Mutations in a nanobody directed at ribosomal protein bL21

A glycine, offering only backbone to a partner, lies in a strand between two nearby glutamates at the site considered here. The target is large ribosomal subunit protein bL21 from Polynucleobacter necessarius subsp. necessarius, and the binder is a nanobody. All structures and outcomes below are computed predictions rather than measurements.

Target sequence: MYAVIKTGGKQYKVAAGEKLKIEQIPAEIGSEITLDQVLAVGESASLKLGDPLVNGAAVMATVVSQGRHDKVTIFKMRRRKHYQKHQGHRQNFTEILINTIKA

Starting nanobody: QVQLVESGGGLVRTGGSLRLSCAASGSTVDMDIVKWYRQAPGLQREWIATILDDGSTYYASSVEGRFTGSRENEETVYLYLNNLEPEDTAVYYCEVIDLKTAEPYWGQGTQVTVSS

A model of the two together, with the target as the first chain:
Amino acid sequence: MYAVIKTGGKQYKVAAGEKLKIEQIPAEIGSEITLDQVLAVGESASLKLGDPLVNGAAVMATVVSQGRHDKVTIFKMRRRKHYQKHQGHRQNFTEILINTIKA
Amino acid sequence: QVQLVESGGGLVRTGGSLRLSCAASGSTVDMDIVKWYRQAPGLQREWIATILDDGSTYYASSVEGRFTGSRENEETVYLYLNNLEPEDTAVYYCEVIDLKTAEPYWGQGTQVTVSS
Repeated sequence: MYAVIKTGGKQYKVAAGEKLKIEQIPAEIGSEITLDQVLAVGESASLKLGDPLVNGAAVMATVVSQGRHDKVTIFKMRRRKHYQKHQGHRQNFTEILINTIKA
Repeated sequence: QVQLVESGGGLVRTGGSLRLSCAASGSTVDMDIVKWYRQAPGLQREWIATILDDGSTYYASSVEGRFTGSRENEETVYLYLNNLEPEDTAVYYCEVIDLKTAEPYWGQGTQVTVSS
């Protein structure tokens, strides 16, 4: 079973036991959070789509870290203005471990 | 049917220590995520510790440095309570999440009382 969730303006496909980094949520490391914006729930070949959210669905996850992404260098094609643009920025993230998917 | 049993609670003086245990009985359950909570009378339940199956541990700031979680084996997890204070008086609960079933399981709680 998997779910498609929306948090921080982004969508993520998640399953129990997976770790992923999402847009930062203020929460104590080790505590549980509930992600209730579930867009879809799938199992094998079956897919349950939300309208826009799947009613009564939620994803519970454990916060495992809070941090910032490593600096990302965005390389622009040289043929456009013959220069390299370095765009270093760090986005804050919350790393979570998916506990349960309520469908 | 999974049954979780917390034990090891009791009456202890300020500065004392206790070892709480959380054990599965009656069936095999994977203790993939074990969390400890406590609830004092008239207060909301408070998260205090998380122990993952890879050995990672996490603690609420209120107990960090005093409480230590450890995994004894696949069916038993301990929470060591050191330097106990009267404010630690509460019923302590374990929650176990088995990632295969994606279901949380709760125990009945064990009372910890710290006298001044």

Numbering runs sequentially along each chain, without an antibody scheme. Mutations are always in the binder, and each mutant is built from and compared with the template, the best design so far.

The first mutant combines I33T in CDR1 with L99F in CDR3. Binder Ile33 rests against target Leu97, and binder Leu99 against target Gly17 and Asn99. Here the pair raises predicted binding and becomes the template. Thr33 hydrogen-bonds to target Asn99, Phe99 covers target Ala16, Gly17 and Leu97, and binder Asp54 gains a salt bridge to target Lys19. The flat ring plausibly suits this nonpolar patch, although either mutation could be responsible.

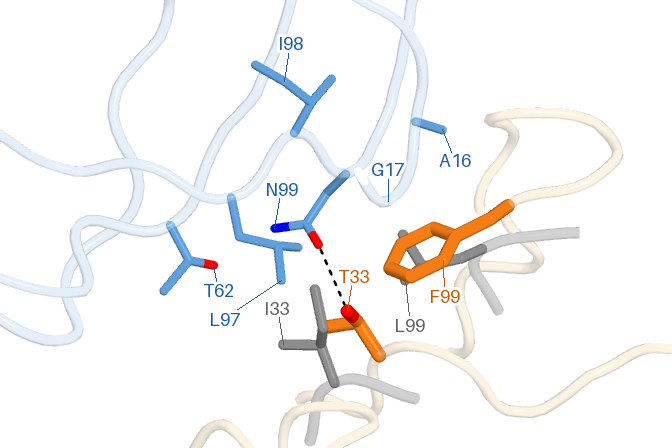
L99F and I33T near target Ala16, Gly17, Leu97 and Asn99, with old side chains gray, new ones orange and target residues blue. Only one of the repeated predictions is pictured each time, with dashes for its possible hydrogen bonds; only those that persist from model to model count as bonds in the text.

F99L with P104L changes that ring and a CDR3 proline touching target Thr100. In silico, the pair should sharply lower affinity. No reliable binding arrangement emerges. Losing the ring, placing a bulkier residue at 104, or both may be to blame.

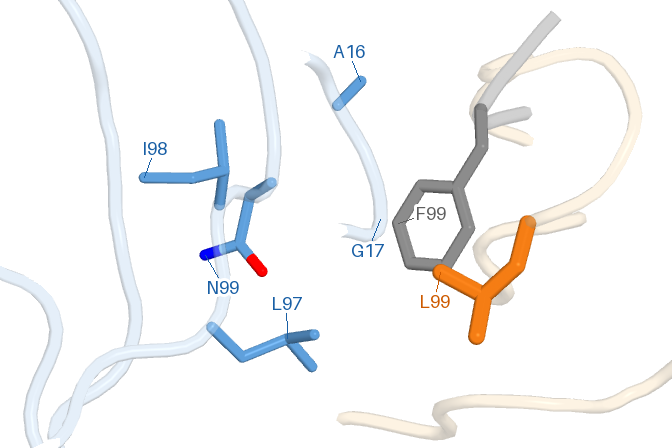
F99L beside target Ala16, Gly17 and Leu97.

F99Y adds a hydroxyl to the ring lying over target Ala16, Gly17 and Leu97. Its predicted effect is unfavorable for binding. Tyrosine reaches the same residues, so its contacts do not explain the loss, though a polar group may be costly on this patch.

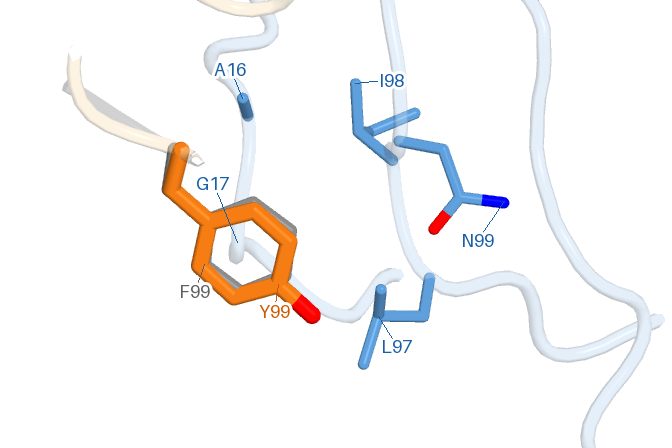
F99Y beside target Ala16, Gly17 and Leu97.

Y58F with F99G alters a CDR2 tyrosine resting on target Ile29 and Gly30 and removes the side chain over the Ala16 patch. Relative to the template, the pair greatly weakens the modelled association, and the binder's placement becomes uncertain. Deleting a whole ring seems the likelier cause, but the loss of the hydroxyl is not tested separately.

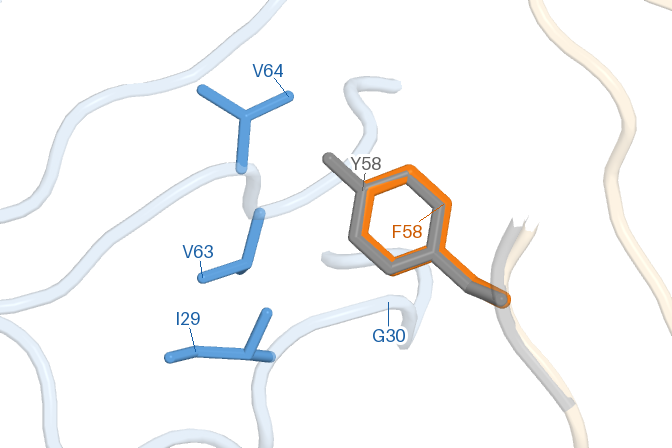
Y58F overlaid on the template pose, near target Ile29, Gly30 and Val64.

A102N and P104A both fall in CDR3. Binder Ala102 touches target Thr100 and Ile101, sharing a backbone-to-backbone hydrogen bond with the latter, while binder Pro104 meets Thr100. In terms of predicted binding, this mutant is an improvement, and it becomes the template. Asn102 keeps both neighbors and bonds to the Ile101 backbone through its side chain, whereas Ala104 only grazes Thr100. Binder Lys35 and Thr50 also gain hydrogen bonds, to target Thr62 and Gly30 respectively. An amide is a plausible match for exposed backbone, though removing the proline may contribute.

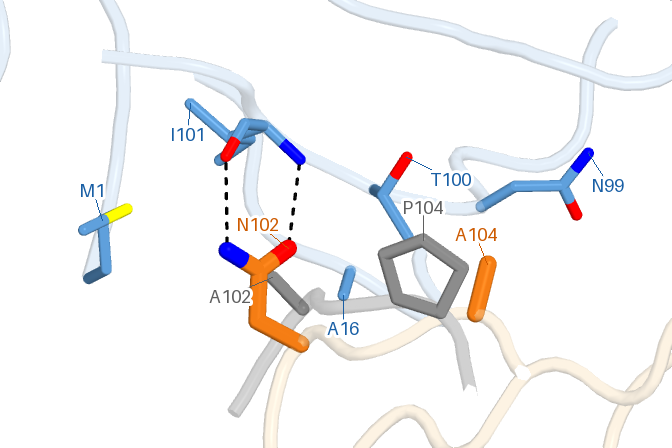
A102N and P104A near target Thr100 and Ile101.

I97E with E103Q changes binder Ile97, which leans on target Asn99, and binder Glu103, which scarcely reaches target Thr100. Computed affinity decreases steeply, with no dependable model of the complex. Binder Glu95 already lies near target Glu32, so another acid in this region may add repulsion.

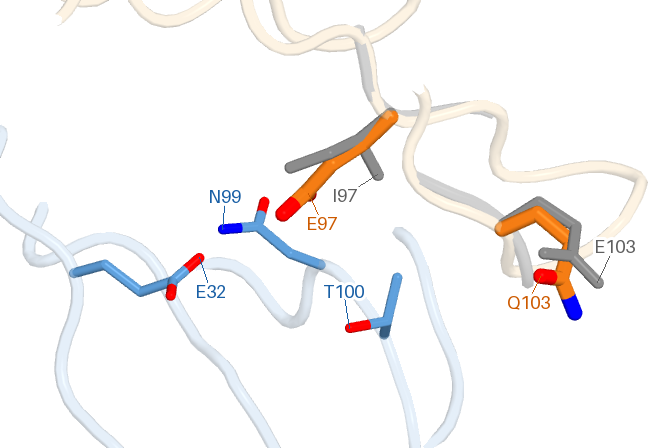
I97E and E103Q overlaid on the template pose, near target Glu32, Asn99 and Thr100.

T50R with Y58P replaces two CDR2 residues, the threonine bonded to the target Gly30 backbone and the tyrosine against target Ile29 and Gly30. Here the pair greatly lowers predicted binding, leaving no credible placement. Arginine may be too long for this close approach, while proline removes the ring and could distort the binder's backbone.

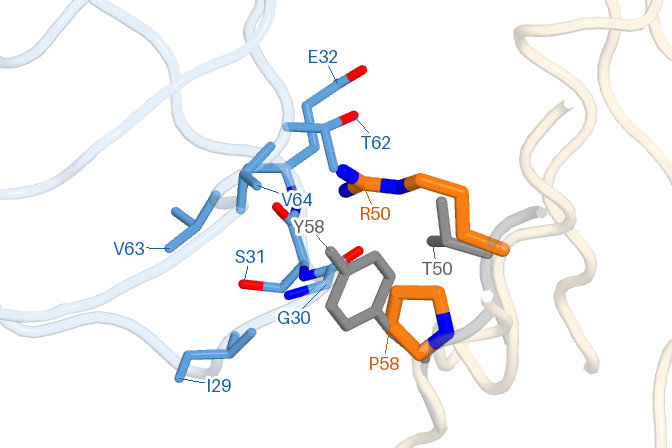
T50R and Y58P overlaid on the template pose, near target Ile29, Gly30 and Glu32.

T50Y changes only the threonine that bonds to target Gly30. In silico, it should lower affinity substantially. The complex is no longer well defined, which suggests that a large ring cannot replace a small hydrogen-bonding group so near the target backbone.

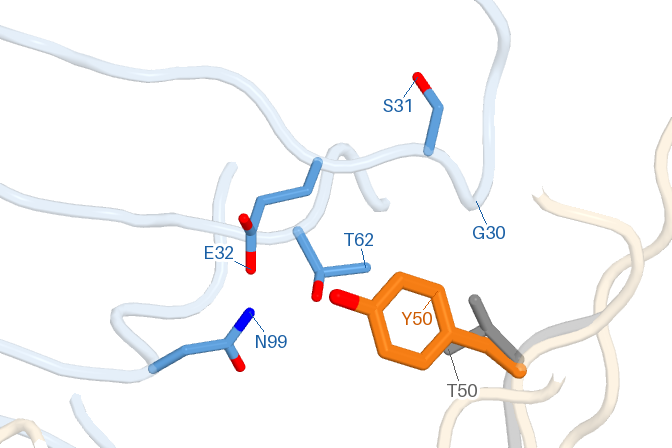
T50Y overlaid on the template pose, near target Gly30, Ser31 and Glu32.

D54E with F99W lengthens the CDR2 acid paired with target Lys19 and enlarges the ring that now contacts target Ala16, Gly17, Leu97 and Asn99. The predicted effect is strongly unfavorable, and no trustworthy arrangement results. Both mutations preserve chemical class, so excess size at either position is a reasonable suspect.

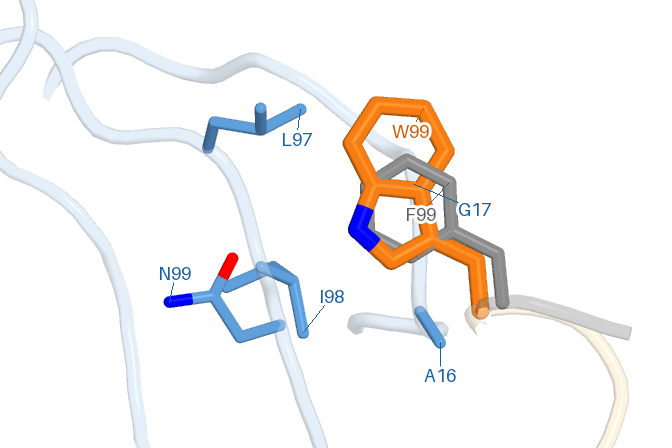
F99W overlaid on the template pose, near target Ala16, Gly17 and Leu97.

N102L replaces the amide that touches target Thr100 and bonds to the target Ile101 backbone. Relative to the template, it greatly weakens the modelled association. Leucine instead contacts target Met1, and its backbone bonds to Thr100. Since the two side chains are similar in size, the lost polar link to Ile101 is the likely cause.

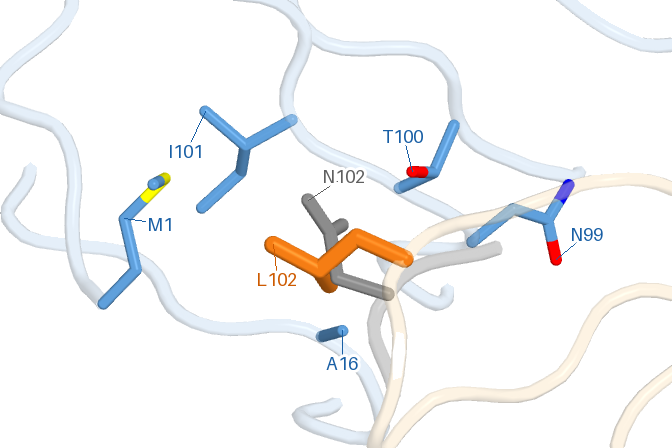
N102L near target Met1, Thr100 and Ile101.

T50N with N102I alters the side chains bonded to the target backbone at Gly30 and Ile101, respectively. In terms of predicted binding, this is a large step backward, and the binder cannot be placed with confidence. The isoleucine side chain cannot hydrogen-bond, and asparagine at 50 may have unsuitable geometry despite being polar.

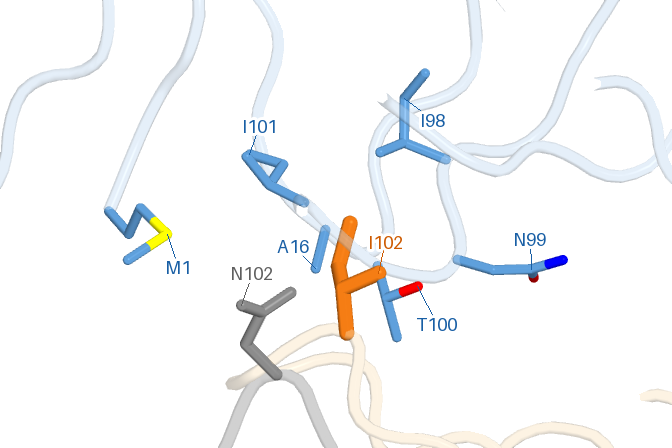
N102I overlaid on the template pose, near target Met1, Thr100 and Ile101.

I97P with F99Q changes the isoleucine against target Asn99 and the ring spanning the adjoining Ala16 patch. Expected affinity decreases sharply, without a reliable structure to interpret. Proline may disturb the base of CDR3, and glutamine offers less nonpolar surface than phenylalanine.

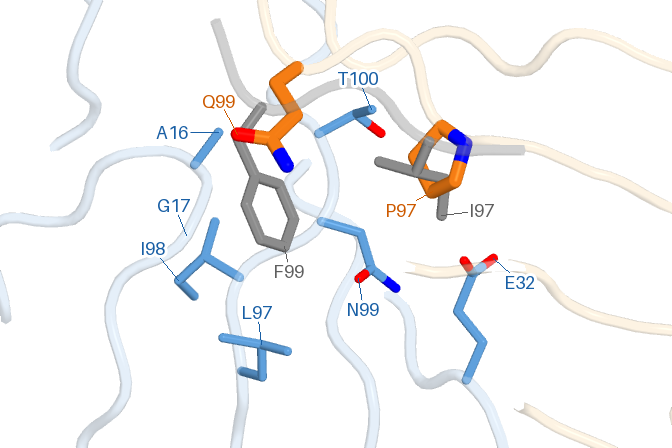
I97P and F99Q overlaid on the template pose, near target Ala16, Leu97 and Asn99.

L52Y with F99L affects two binder residues that touch target Leu97, the CDR2 leucine and the CDR3 ring. Here the pair lowers predicted binding by a wide margin. No convincing complex is obtained, and crowding by tyrosine may compound the loss of the ring.

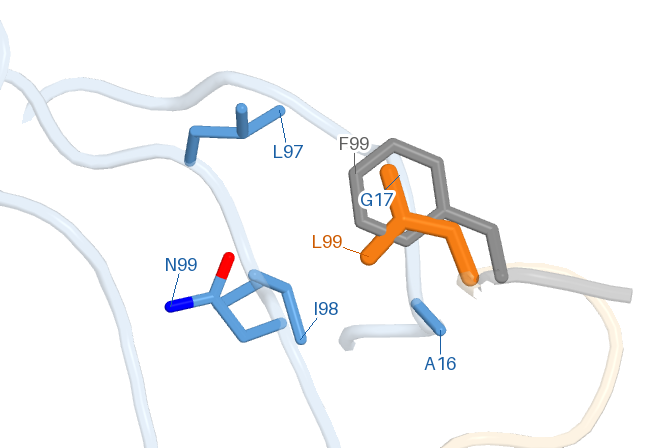
F99L overlaid on the template pose, near target Ala16, Gly17 and Leu97.

F99L with N102A restores two starting residues, replacing the ring over target Ala16 and the amide bonded to target Ile101. In silico, the pair should greatly lower affinity. Leu99 still reaches target Gly17, Leu97 and Asn99 but misses Ala16, Ala102 makes only glancing contacts, and binder Thr33 loses its bond to Asn99. Looser contact at both CDR3 positions probably accounts for the drop.

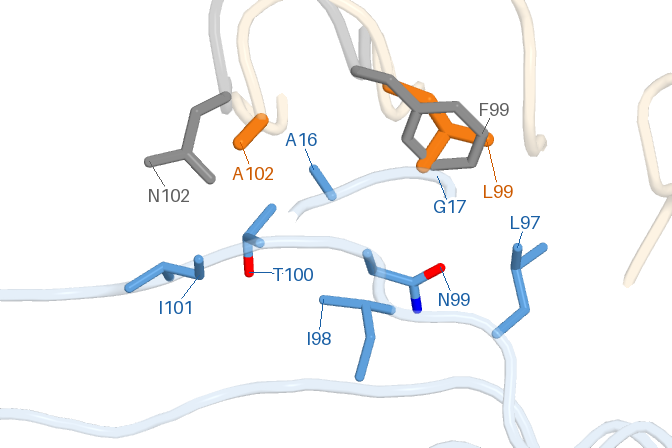
F99L and N102A near target Ala16, Leu97, Asn99 and Ile101.

T101A trims a CDR3 threonine that has no persistent contact with the target. Its predicted effect is favorable for binding, and the mutant becomes the template. Alanine makes no lasting contact either. Elsewhere, binder Lys35 gains a bond to the target Gly30 backbone and settles against target Thr62, while binder Thr33 loses its bond to target Asn99 and binder Leu52 leaves target Leu97. These mixed changes do not clearly explain the gain, which may arise indirectly through loop shape.

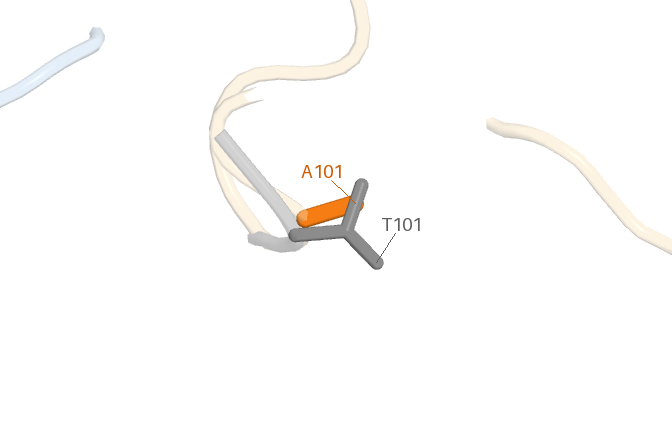
T101A, with no target residue close enough to be drawn.

F99I puts a branched aliphatic group in place of the ring contacting target Ala16, Gly17, Leu97 and Asn99. Relative to the template, it weakens the modelled association. Isoleucine retains only Ala16 and Gly17, apparently lacking the reach to span the patch.

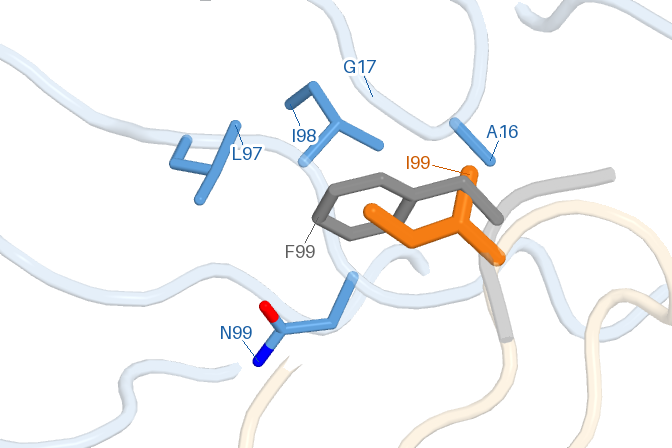
F99I near target Ala16, Gly17, Leu97 and Asn99.

F99S puts a small polar residue in place of the same ring on the same patch. In terms of predicted binding, it is a step backward. Serine touches target Ala16 and bonds to the backbone of target Ile98 and Asn99, but these bonds seem not to repay the lost packing.

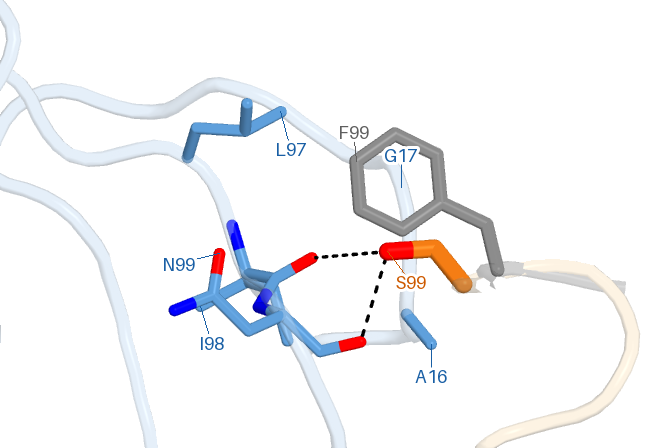
F99S near target Ala16, Ile98 and Asn99.

The best design overall carries I33T, L99F, T101A, A102N and P104A. It is predicted to bind far better than the starting nanobody, and its interface is modelled with confidence.

Final nanobody: QVQLVESGGGLVRTGGSLRLSCAASGSTVDMDTVKWYRQAPGLQREWIATILDDGSTYYASSVEGRFTGSRENEETVYLYLNNLEPEDTAVYYCEVIDFKANEAYWGQGTQVTVSS

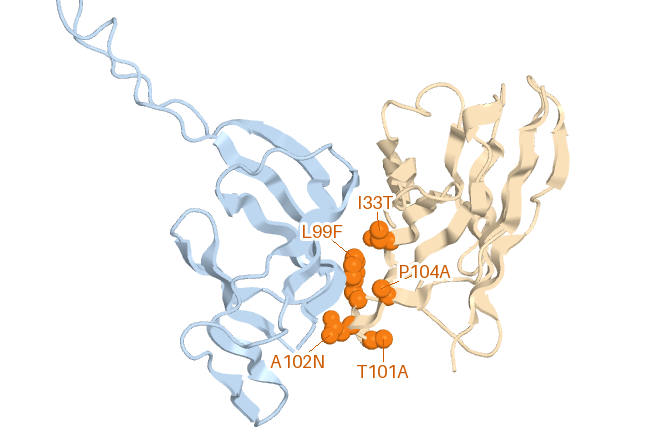
The final complex, with the target pale blue, the binder pale orange and side chains that differ from the start as orange spheres.

The predictions favor a binder that combines closely fitted packing with hydrogen bonds to the target's backbone. In CDR3, they prefer phenylalanine at 99, spanning target Ala16, Gly17, Leu97 and Asn99, and asparagine at 102, bonded to target Ile101. Binder Ile97 adds contact with target Asn99, and alanine is preferred to threonine at binder position 101. Around target Gly30, binder Lys35 and the small Thr50 supply hydrogen bonds, while binder Trp47 and Tyr58 provide aromatic packing. The separate contributions of I33T and P104A remain unknown.

Single mutations argue against tyrosine, isoleucine or serine at binder position 99, a bulky ring at 50, and leucine in place of the amide at 102. With less certainty, paired mutations also argue against an acid at 97, proline at 58 or 97, and larger side chains at 52 or 54.